Designing a minibinder against Lingula unguis ependymin-related protein 1-like

The target is mammalian ependymin-related protein 1-like isoform X3 from Lingula unguis, possibly a single domain of it.

Target sequence: MKLSMDTNLKKVAASGQWYYDQQQGTFQVLQDFKAGVQYQITNGGPCVKSKLTQLWMGCMPKTSKFMGSAVVGLGDDSIKVNNWAIFMNSSSVMGTSYAQVTAKDCVPIGSSLQGSAKGVDMMSVQGTSNVSAGIKDPSVFSLPASCQEAKEADEKDKDSSMDIRLF

Starting binder: SKKFKLKPASFRITIPVEPDDDDDEEEVQQLKINIMTPLLLAIAQGEEYDVDELTRKAEEESGLKISVFIQ

In silico complex, binder last:
């Protein structure tokens, strides 16, 4: 997937391909944390607007625990990293994510989650690579035309909602 | 069986296991690790992997319902 984050707008944009149960397709997600809403387009289909159940993490949420620092790499090519435990308790996921970020700028490196979603046990691993500073194309945060008139879905109608997290 | 290439870019792999009241927690954790490990290796090597075959074998051996989400 491709991930973009703007800390001033408090928006996250994600797009890419998904695979599940012998099926695959595309997705495009825009999370607007100031408005508390998420927009999702799956397989070029209709835009689904839903209530955003996760909090703006910024760097790390108040519910996270600092687990320590480390240095990755050697000499002038080394980078300082921070390790966090993030406690999740939302309608989409419950459990603990162990996440690593850069110490300077809180850039996501990777995470592992053990928990449950709607009572279903799960393990999740996420990695981020090829990270660049700044947003080259700010239109990634623009609301797609199909989303401008989308109505907010009921929470019980959010079963196909894509779970997008930085950590 | 369907194969697809995992790319060494931003990714998320999620392995839900359907609940069973009699499950051994350690056995369920080992099952998830056995599925996750070859997928992470395929990402690191830029290689394709048969997710459907891996899932089918794991379900047959465990008797549990297993799914794999890749993004």
């Amino acid at each position: 997937m491709k991930l973009s984050m703007d800390t001033n707008l408090k928006k996250v944009a994600a797009s890419g391909q998904w695979y599940y149960d012998q099926q695959q397709g595309t997705f495009q997600v825009l999370q607007d944390f100031k408005a508390g809403v998420q927009y999702q387009i799956t397989n070029g289909g209709p835009c689904v607007k839903s209530k955003l159940t996760q909090l703006w993490m910024g760097c790390m949420p108040k519910t996270s625990k600092f687990m320590g620092s480390a240095v990755v790499g050697l000499g002038d090519d080394s980078i300082k990293v921070n390790n966090w435990a993030i406690f999740m308790n939302s309608s989409s996921v419950m459990g603990t994510s162990y996440a690593q970020v850069t110490a300077k700028d809180c850039v996501p490196i990777g995470s592992s989650l053990q928990g449950s979603a709607k009572g279903v046990d799960m393990m999740s691993v996420q990695g981020t690579s090829n990270v660049s500073a700044g947003i080259k194309d700010p239109s990634v945060f623009s609301l797609p035309a199909s989303c401008q008139e989308a109505k907010e879905a009921d929470e019980k109608d959010k079963d196909s909602s894509m779970d997008i997290r930085l950590f | 069986s369907k194969k697809f290439k995992l790319k060494p870019a931003s990714f998320r792999i999620t392995i839900p296991v359907e609940p069973d009241d009699d499950d051994d927690e350690e056995e369920v954790q080992q099952l998830k690790i056995n599925i996750m490990t070859p997928l992470l290796l395929a990402i690191a090597q830029g290689e394709e992997y048969d997710v459907d075959e891996l899932t089918r074998k794991a379900e047959e051996e465990s008797g549990l319902k297993i799914s794999v989400f890749i993004q």

Nothing here was measured: every structure and binding effect comes from a prediction model.

Trial 1. The binder swaps are V17H and V51F. Val17 pairs its backbone with the target's Asp121, and Val51 rests against the target's Tyr19. The predicted verdict is reduced binding, so the starting design remains the parent sequence. The variant has no reliable placement on the target. Rings may be too bulky where small branched side chains sat, but either swap could be responsible.

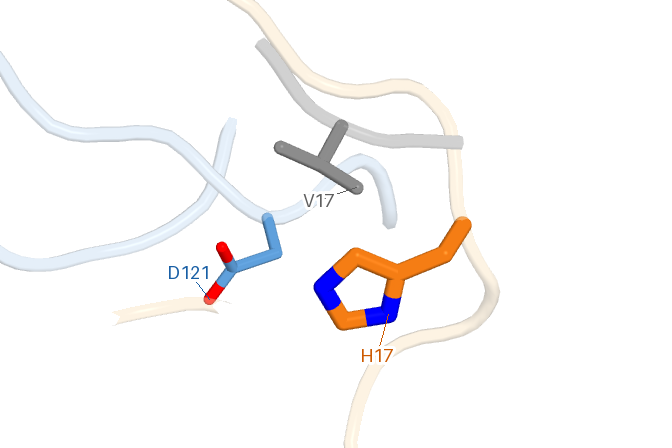
V17H near target Asp121, overlaid on the parent's pose, with the old side chain gray, the new one orange and target residues blue. The close-ups each come from a single predicted structure, whose polar contacts are dashed; a bond that most other predictions lack is treated as absent in the text.

Trial 2. R12E changes an arginine that lies against the target's Gln126, Asp163 and Arg165 and hydrogen-bonds to the Asp163 backbone. F69L changes a ring resting on target Tyr20. For predicted binding, the pair is very harmful and is dropped. The model cannot place the binder with confidence. Glutamate might suit Arg165 yet repel Asp163, while leucine offers Tyr20 less surface, though both explanations are guesses.

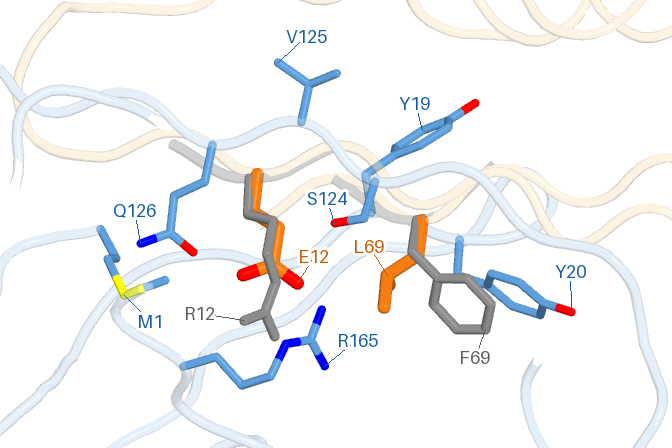
R12E and F69L with target Tyr19, Tyr20, Gln126 and Arg165.

Trial 3. F11L, R12N, I15V and V17Y all fall on the binder's second strand. Phe11 covers the target's Val125 through Gly127, Arg12 reaches Gln126 and the target's tail, and Ile15 and Val17 pair with the backbone of Met123 and Asp121. Here is the computed call: binding is down, and the parent stays. No trustworthy pose emerges. Changing so much of a paired strand may unsettle it, but no single swap can be blamed.

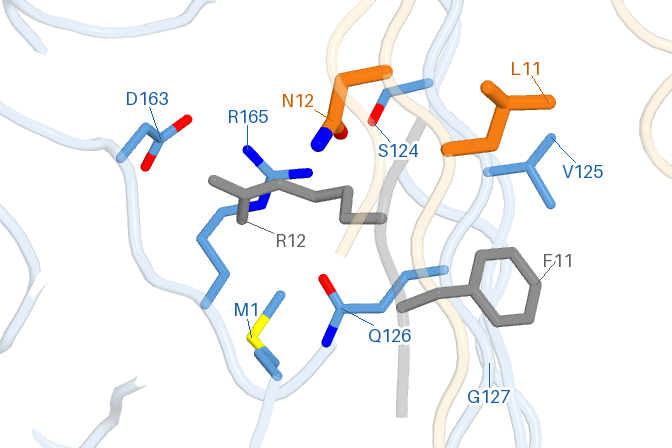
R12N and F11L overlaid on the parent's pose, near target Val125, Gln126, Gly127 and Asp163.

Trial 4. P16L replaces a proline in that strand, which only grazes the target's Val120, Asp121 and Met122. Next to the parent, the variant is predicted to bind better, and it becomes the parent sequence. Leu16 settles against Val120 and Met122, and binder Lys32 now packs against Asp121. Hydrophobic contact could explain the gain. So could removing proline, which lacks a backbone NH and fits poorly in a regular strand.

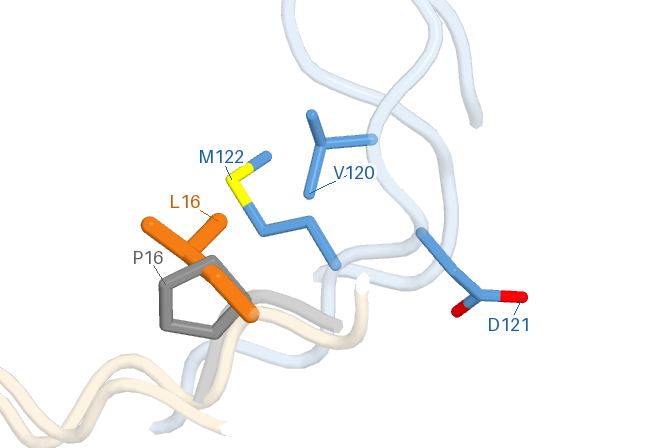
P16L with target Val120, Asp121 and Met122.

Trial 5. The swaps are F4N, K32W, V51W and Q71F. Phe4 has no consistent target contact, while Lys32 forms a salt bridge with the target's Asp121 and leans on Met123. Val51 touches target Tyr19, and Gln71 touches Phe27 and Met162. The set yields a binder expected to grip far less firmly, so it is discarded. Its position on the target is uncertain. Tryptophan cannot supply lysine's charge, and the added rings may crowd the interface.

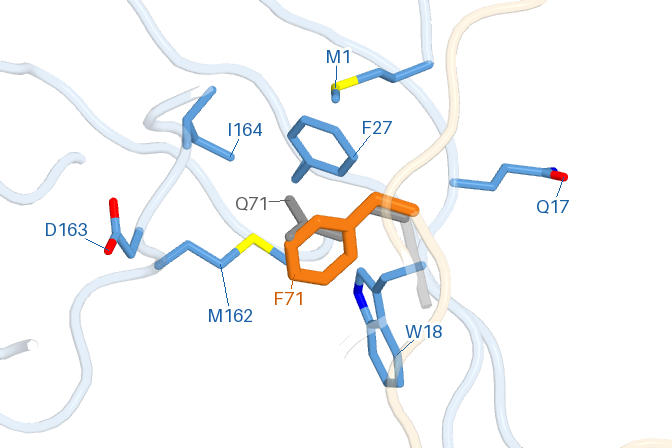
Q71F with target Met1, Trp18, Phe27 and Met162.

Trial 6. K32P changes the same lysine, in the binder's first helix, and V51I enlarges the valine beside target Tyr19. The modelled verdict is sharply reduced binding, leaving the parent in place. Ile51 still touches Tyr19, but Pro32 makes no lasting contact, and binder Ser67 leaves target Tyr20. Proline is the likelier culprit, since it removes the salt bridge and tends to break helices.

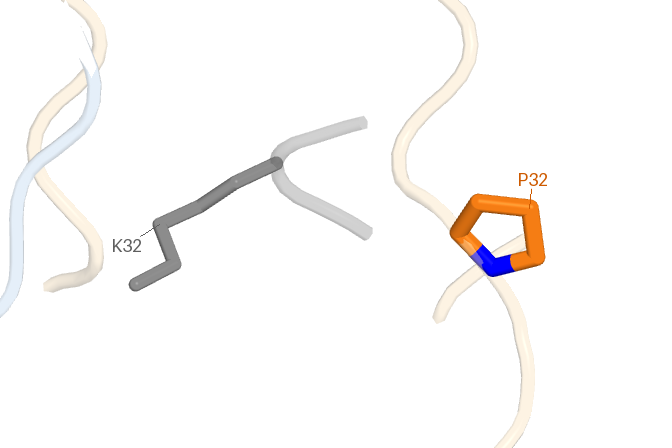
K32P, with the parent overlaid on the new pose and no target residue close enough to draw.

Trial 7. This one combines A9V, I13A, L16F and K32R. Ala9 brushes the target's Met1, Gly127 and Ser129, and Ile13 hydrogen-bonds through its backbone to Ser124 and Val125. Leu16 sits on Val120 and Met122, and Lys32 pairs with Asp121. For binding, the combination is predicted to be very harmful, and none of it is kept. With no dependable pose, contacts cannot explain the result. One possibility is that alanine supports the strand less well than isoleucine.

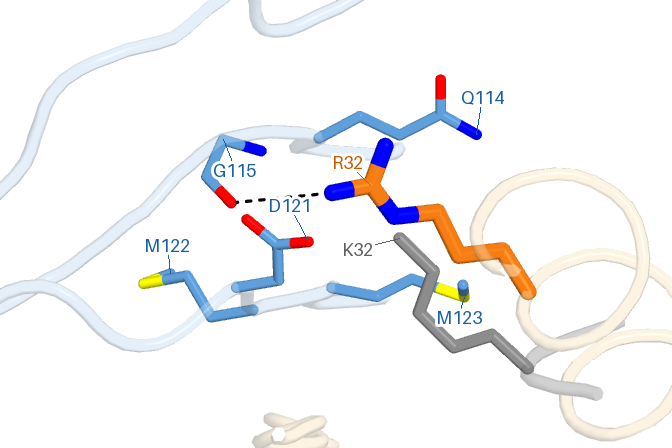
K32R with target Gln114, Asp121 and Met123.

Trial 8. L16S puts a small polar residue in place of the leucine on target Val120 and Met122. The predicted call is that binding is flat, so Leu16 stays. Ser16 only skims those residues, much as proline did. Since losing the packing costs so little, the gain in trial 4 probably owes more to removing proline than to adding hydrophobic surface.

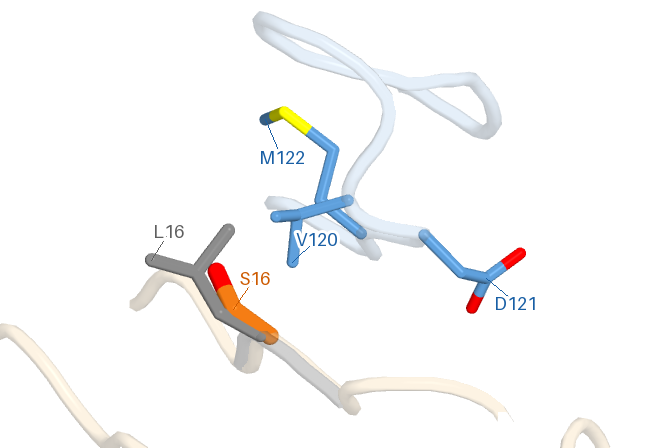
L16S with target Val120, Asp121 and Met122.

Trial 9. F4L changes a first-strand residue with no regular target partner. D52S changes a second-helix residue that hydrogen-bonds to target Tyr19 and touches Gln22. Next to the parent, this variant is modelled to bind about equally well and is not adopted. Leu4 also finds no partner, while Ser52 keeps the aspartate's contacts and adds a backbone hydrogen bond to Tyr19. The negative charge at binder position 52 seems dispensable.

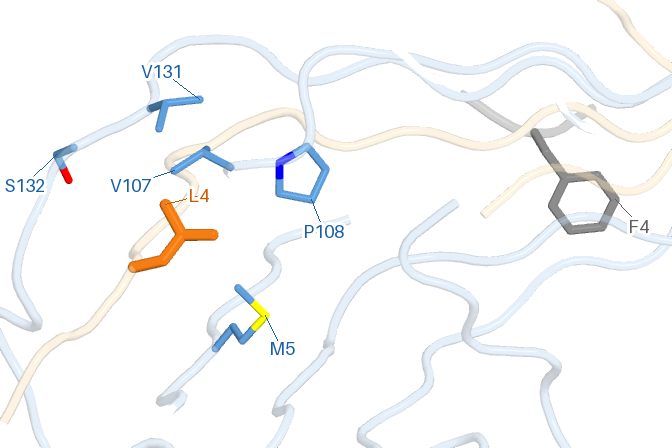
F4L near target Met5, Val107 and Val131, with the parent overlaid on the new pose.

Trial 10. The swaps are S10G, R12N, K32R and L40M. Ser10 pairs with the backbone of target Met1 and packs against Met1 and Thr128. In the current parent, Arg12 hydrogen-bonds to Gln126 and the backbone of Asp163 and Arg165, and salt-bridges Asp163. Lys32 pairs with Asp121, and Leu40 touches Val125. Together they yield a far weaker predicted grip and are rejected. Arg32 keeps the salt bridge and Met40 still meets Val125. Gly10, however, retains only its backbone bond, and Asn12 contacts Ser124 and Gln126 without reaching the tail. Lost packing and a more flexible loop may add up here.

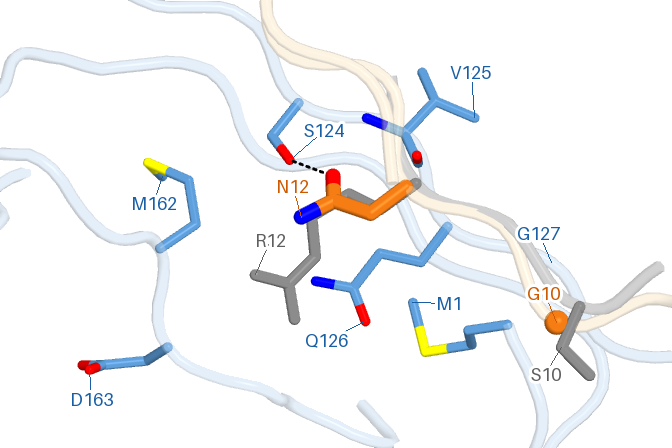
R12N and S10G with target Met1, Ser124, Gln126 and Asp163.

Trial 11. R12F replaces the arginine bonded to target Gln126, Asp163 and Arg165, and I33F enlarges a helix residue that just reaches Met123. The computed verdict is essentially unchanged binding, so the parent stands. Phe12 lies against Gln126 and Arg165, and Phe33 against Met123, while binder Ile13 and Thr14 each lose a contact with Ser124. New packing may roughly offset the lost polar interactions.

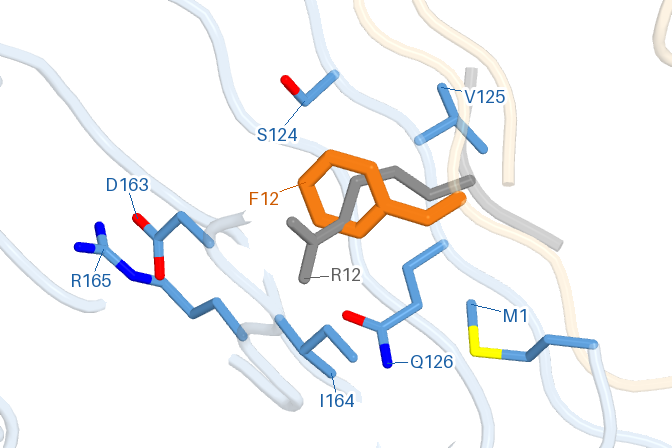
R12F with target Gln126, Asp163 and Arg165.

Trial 12. R12M alone changes that arginine, with its hydrogen bonds and its salt bridge to target Asp163. For predicted binding, the swap is inconsequential and is not carried forward. The binder's Met12 simply rests on Gln126. Arginine's polar contacts apparently bring little net benefit, perhaps because its positive charge sits close to the target's Arg165.

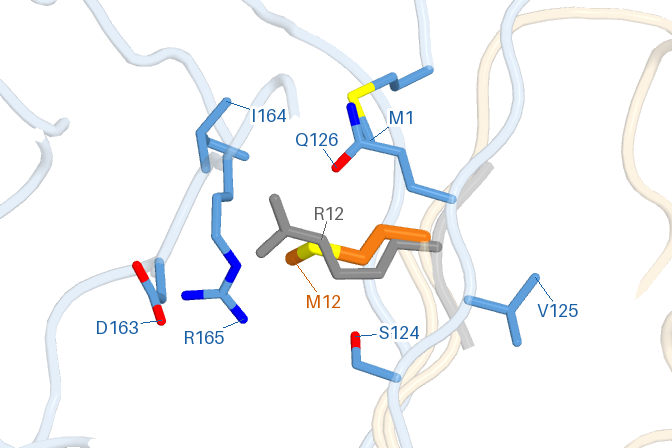
R12M with target Gln126, Asp163 and Arg165.

Trial 13. R12Q changes the arginine between target Gln126 and the tail again, while I70V trims a third-strand residue paired with the backbone of target Tyr19. Here is the modelled call: binding is up, and both swaps enter the parent sequence. Gln12 packs against Gln126 and Ile164 and keeps the hydrogen bonds to the Asp163 and Arg165 backbone. Val70 preserves the strand pairing. Keeping those bonds without charge repulsion is a plausible advantage, though glutamine's share is not isolated.

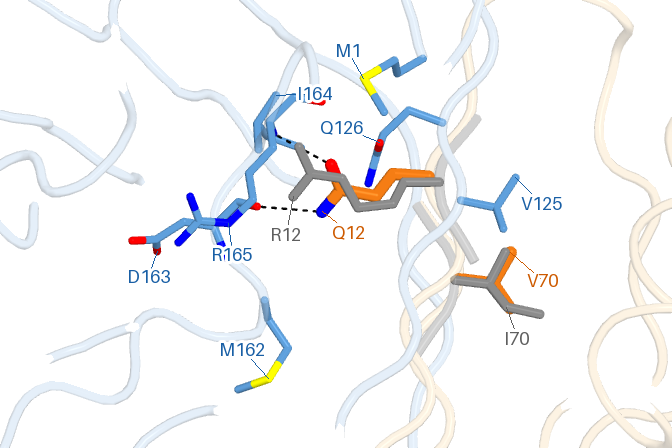
R12Q and I70V with target Gln126, Asp163, Ile164 and Arg165.

Trial 14. S10R lengthens the loop residue that pairs with and touches target Met1. Next to the parent, the variant is expected to bind about as well, so Ser10 stays. Arg10 keeps those contacts, reaches Leu3 and Gln126, and hydrogen-bonds to Thr128 and the Arg165 backbone. The extra contacts bring no clear gain, possibly because pinning down a long, charged side chain has its own cost.

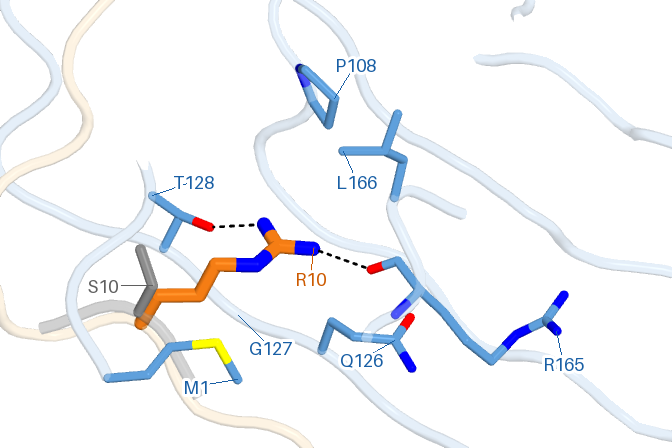
S10R with target Met1, Gln126, Thr128 and Arg165.

Trial 15. The swaps are F4I, L16F, P19T and V70I. In this parent, Phe4 touches target Tyr19, Leu16 covers Val120 and Met122, the binder's Pro19 grazes Gly119 and Val120, and Val70 pairs with the Tyr19 backbone. The set yields a firmer predicted grip and becomes the parent sequence. Ile4 pairs with the backbone of target Met5 and packs against Met5 and Val107. Phe16 keeps leucine's partners and extends to Ser161 and Met162. The restored Ile70 adds packing on Tyr19, while Thr19 only brushes Asp121. New strand pairing and wider hydrophobic coverage are likely contributors, but the credit cannot be divided. L16F was also in trial 7, so it evidently is tolerated in some combinations.

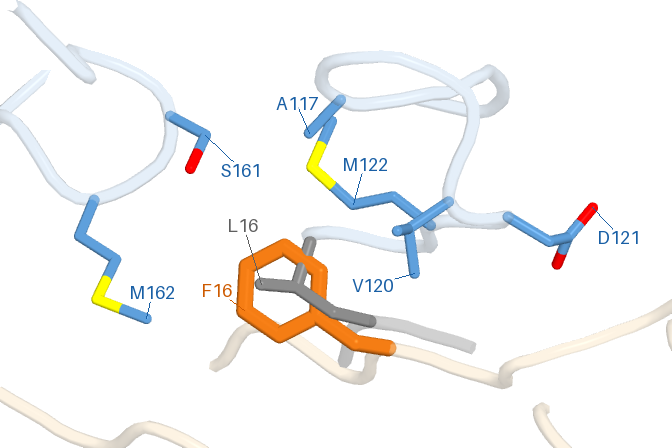
L16F with target Val120, Met122, Ser161 and Met162.

Trial 16. Q12L replaces the glutamine that rests on target Gln126 and bonds to the Asp163 and Arg165 backbone. The predicted verdict is reduced binding, and Gln12 is retained. Leu12 makes only glancing contacts, and binder Phe16 loses target Met162. Leucine can neither hydrogen-bond to the tail nor, apparently, lie along Gln126 as methionine and phenylalanine did. This supports a real role for glutamine.

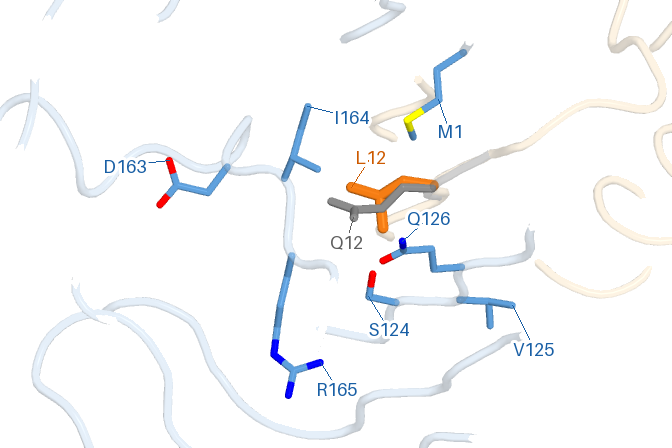
Q12L with target Gln126, Asp163, Ile164 and Arg165.

Trial 17. F11I changes the ring covering target Val125 through Gly127, and S67Y enlarges a serine touching target Tyr20. For binding, the pair is computed to be harmful, and the parent is kept. Tyr67 still meets Tyr20, but Ile11 retains only the backbone bond to Gly127. Binder Ala9 and Ser10 gain hydrogen bonds, while Gln12 and Phe16 lose contacts with the target's tail. Lost aromatic packing is the likelier cause, although Tyr67 cannot be ruled out.

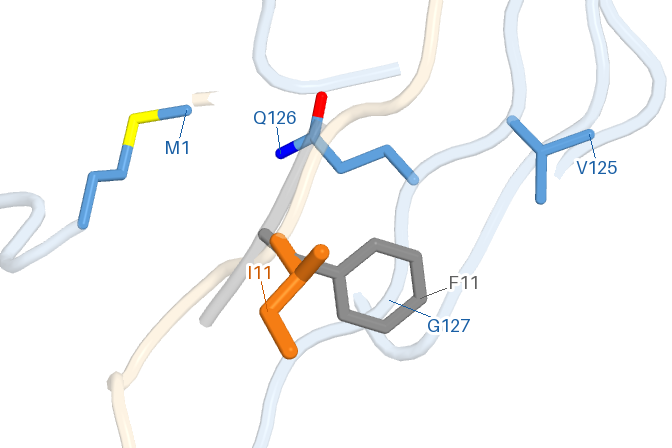
F11I with target Met1, Val125, Gln126 and Gly127.

The best design overall comes from trial 15. It differs from the start by F4I, R12Q, P16F and P19T, and is predicted to bind far better, with a confidently modelled interface.

Final binder: SKKIKLKPASFQITIFVETDDDDDEEEVQQLKINIMTPLLLAIAQGEEYDVDELTRKAEEESGLKISVFIQ

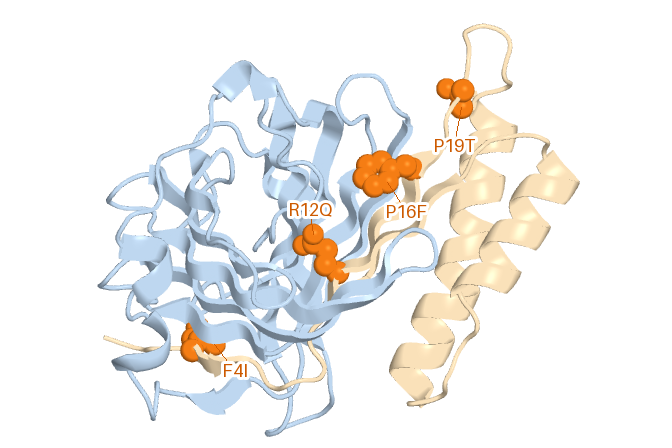
The final complex, with the target pale blue, the binder pale orange and side chains changed from the start as orange spheres.

The predictions favor a binder that pairs its strands with the target's. Binder residues 11 to 17 run along target Asp121 to Gly127, Ile4 and Leu6 pair with Met5 and Leu3, and Ile70 pairs with Tyr19. On the central strand, the favored side chains are an aromatic ring at 11, a long neutral hydrogen-bonding residue such as glutamine at 12, and something other than proline at 16, where phenylalanine reaches furthest. The first helix supplies a positive charge at 32 for target Asp121, and hydrophobic Met36 and Leu40 for the Met123 and Val125 patch.

The predictions argue against proline at 16 and leucine at 12. With less certainty, since these swaps came in groups, they also disfavor proline or tryptophan at 32, glutamate or asparagine at 12, smaller side chains at 11 and 13, and rings at 17 or 51. Extra contacts alone, as with arginine at 10, need not improve predicted binding.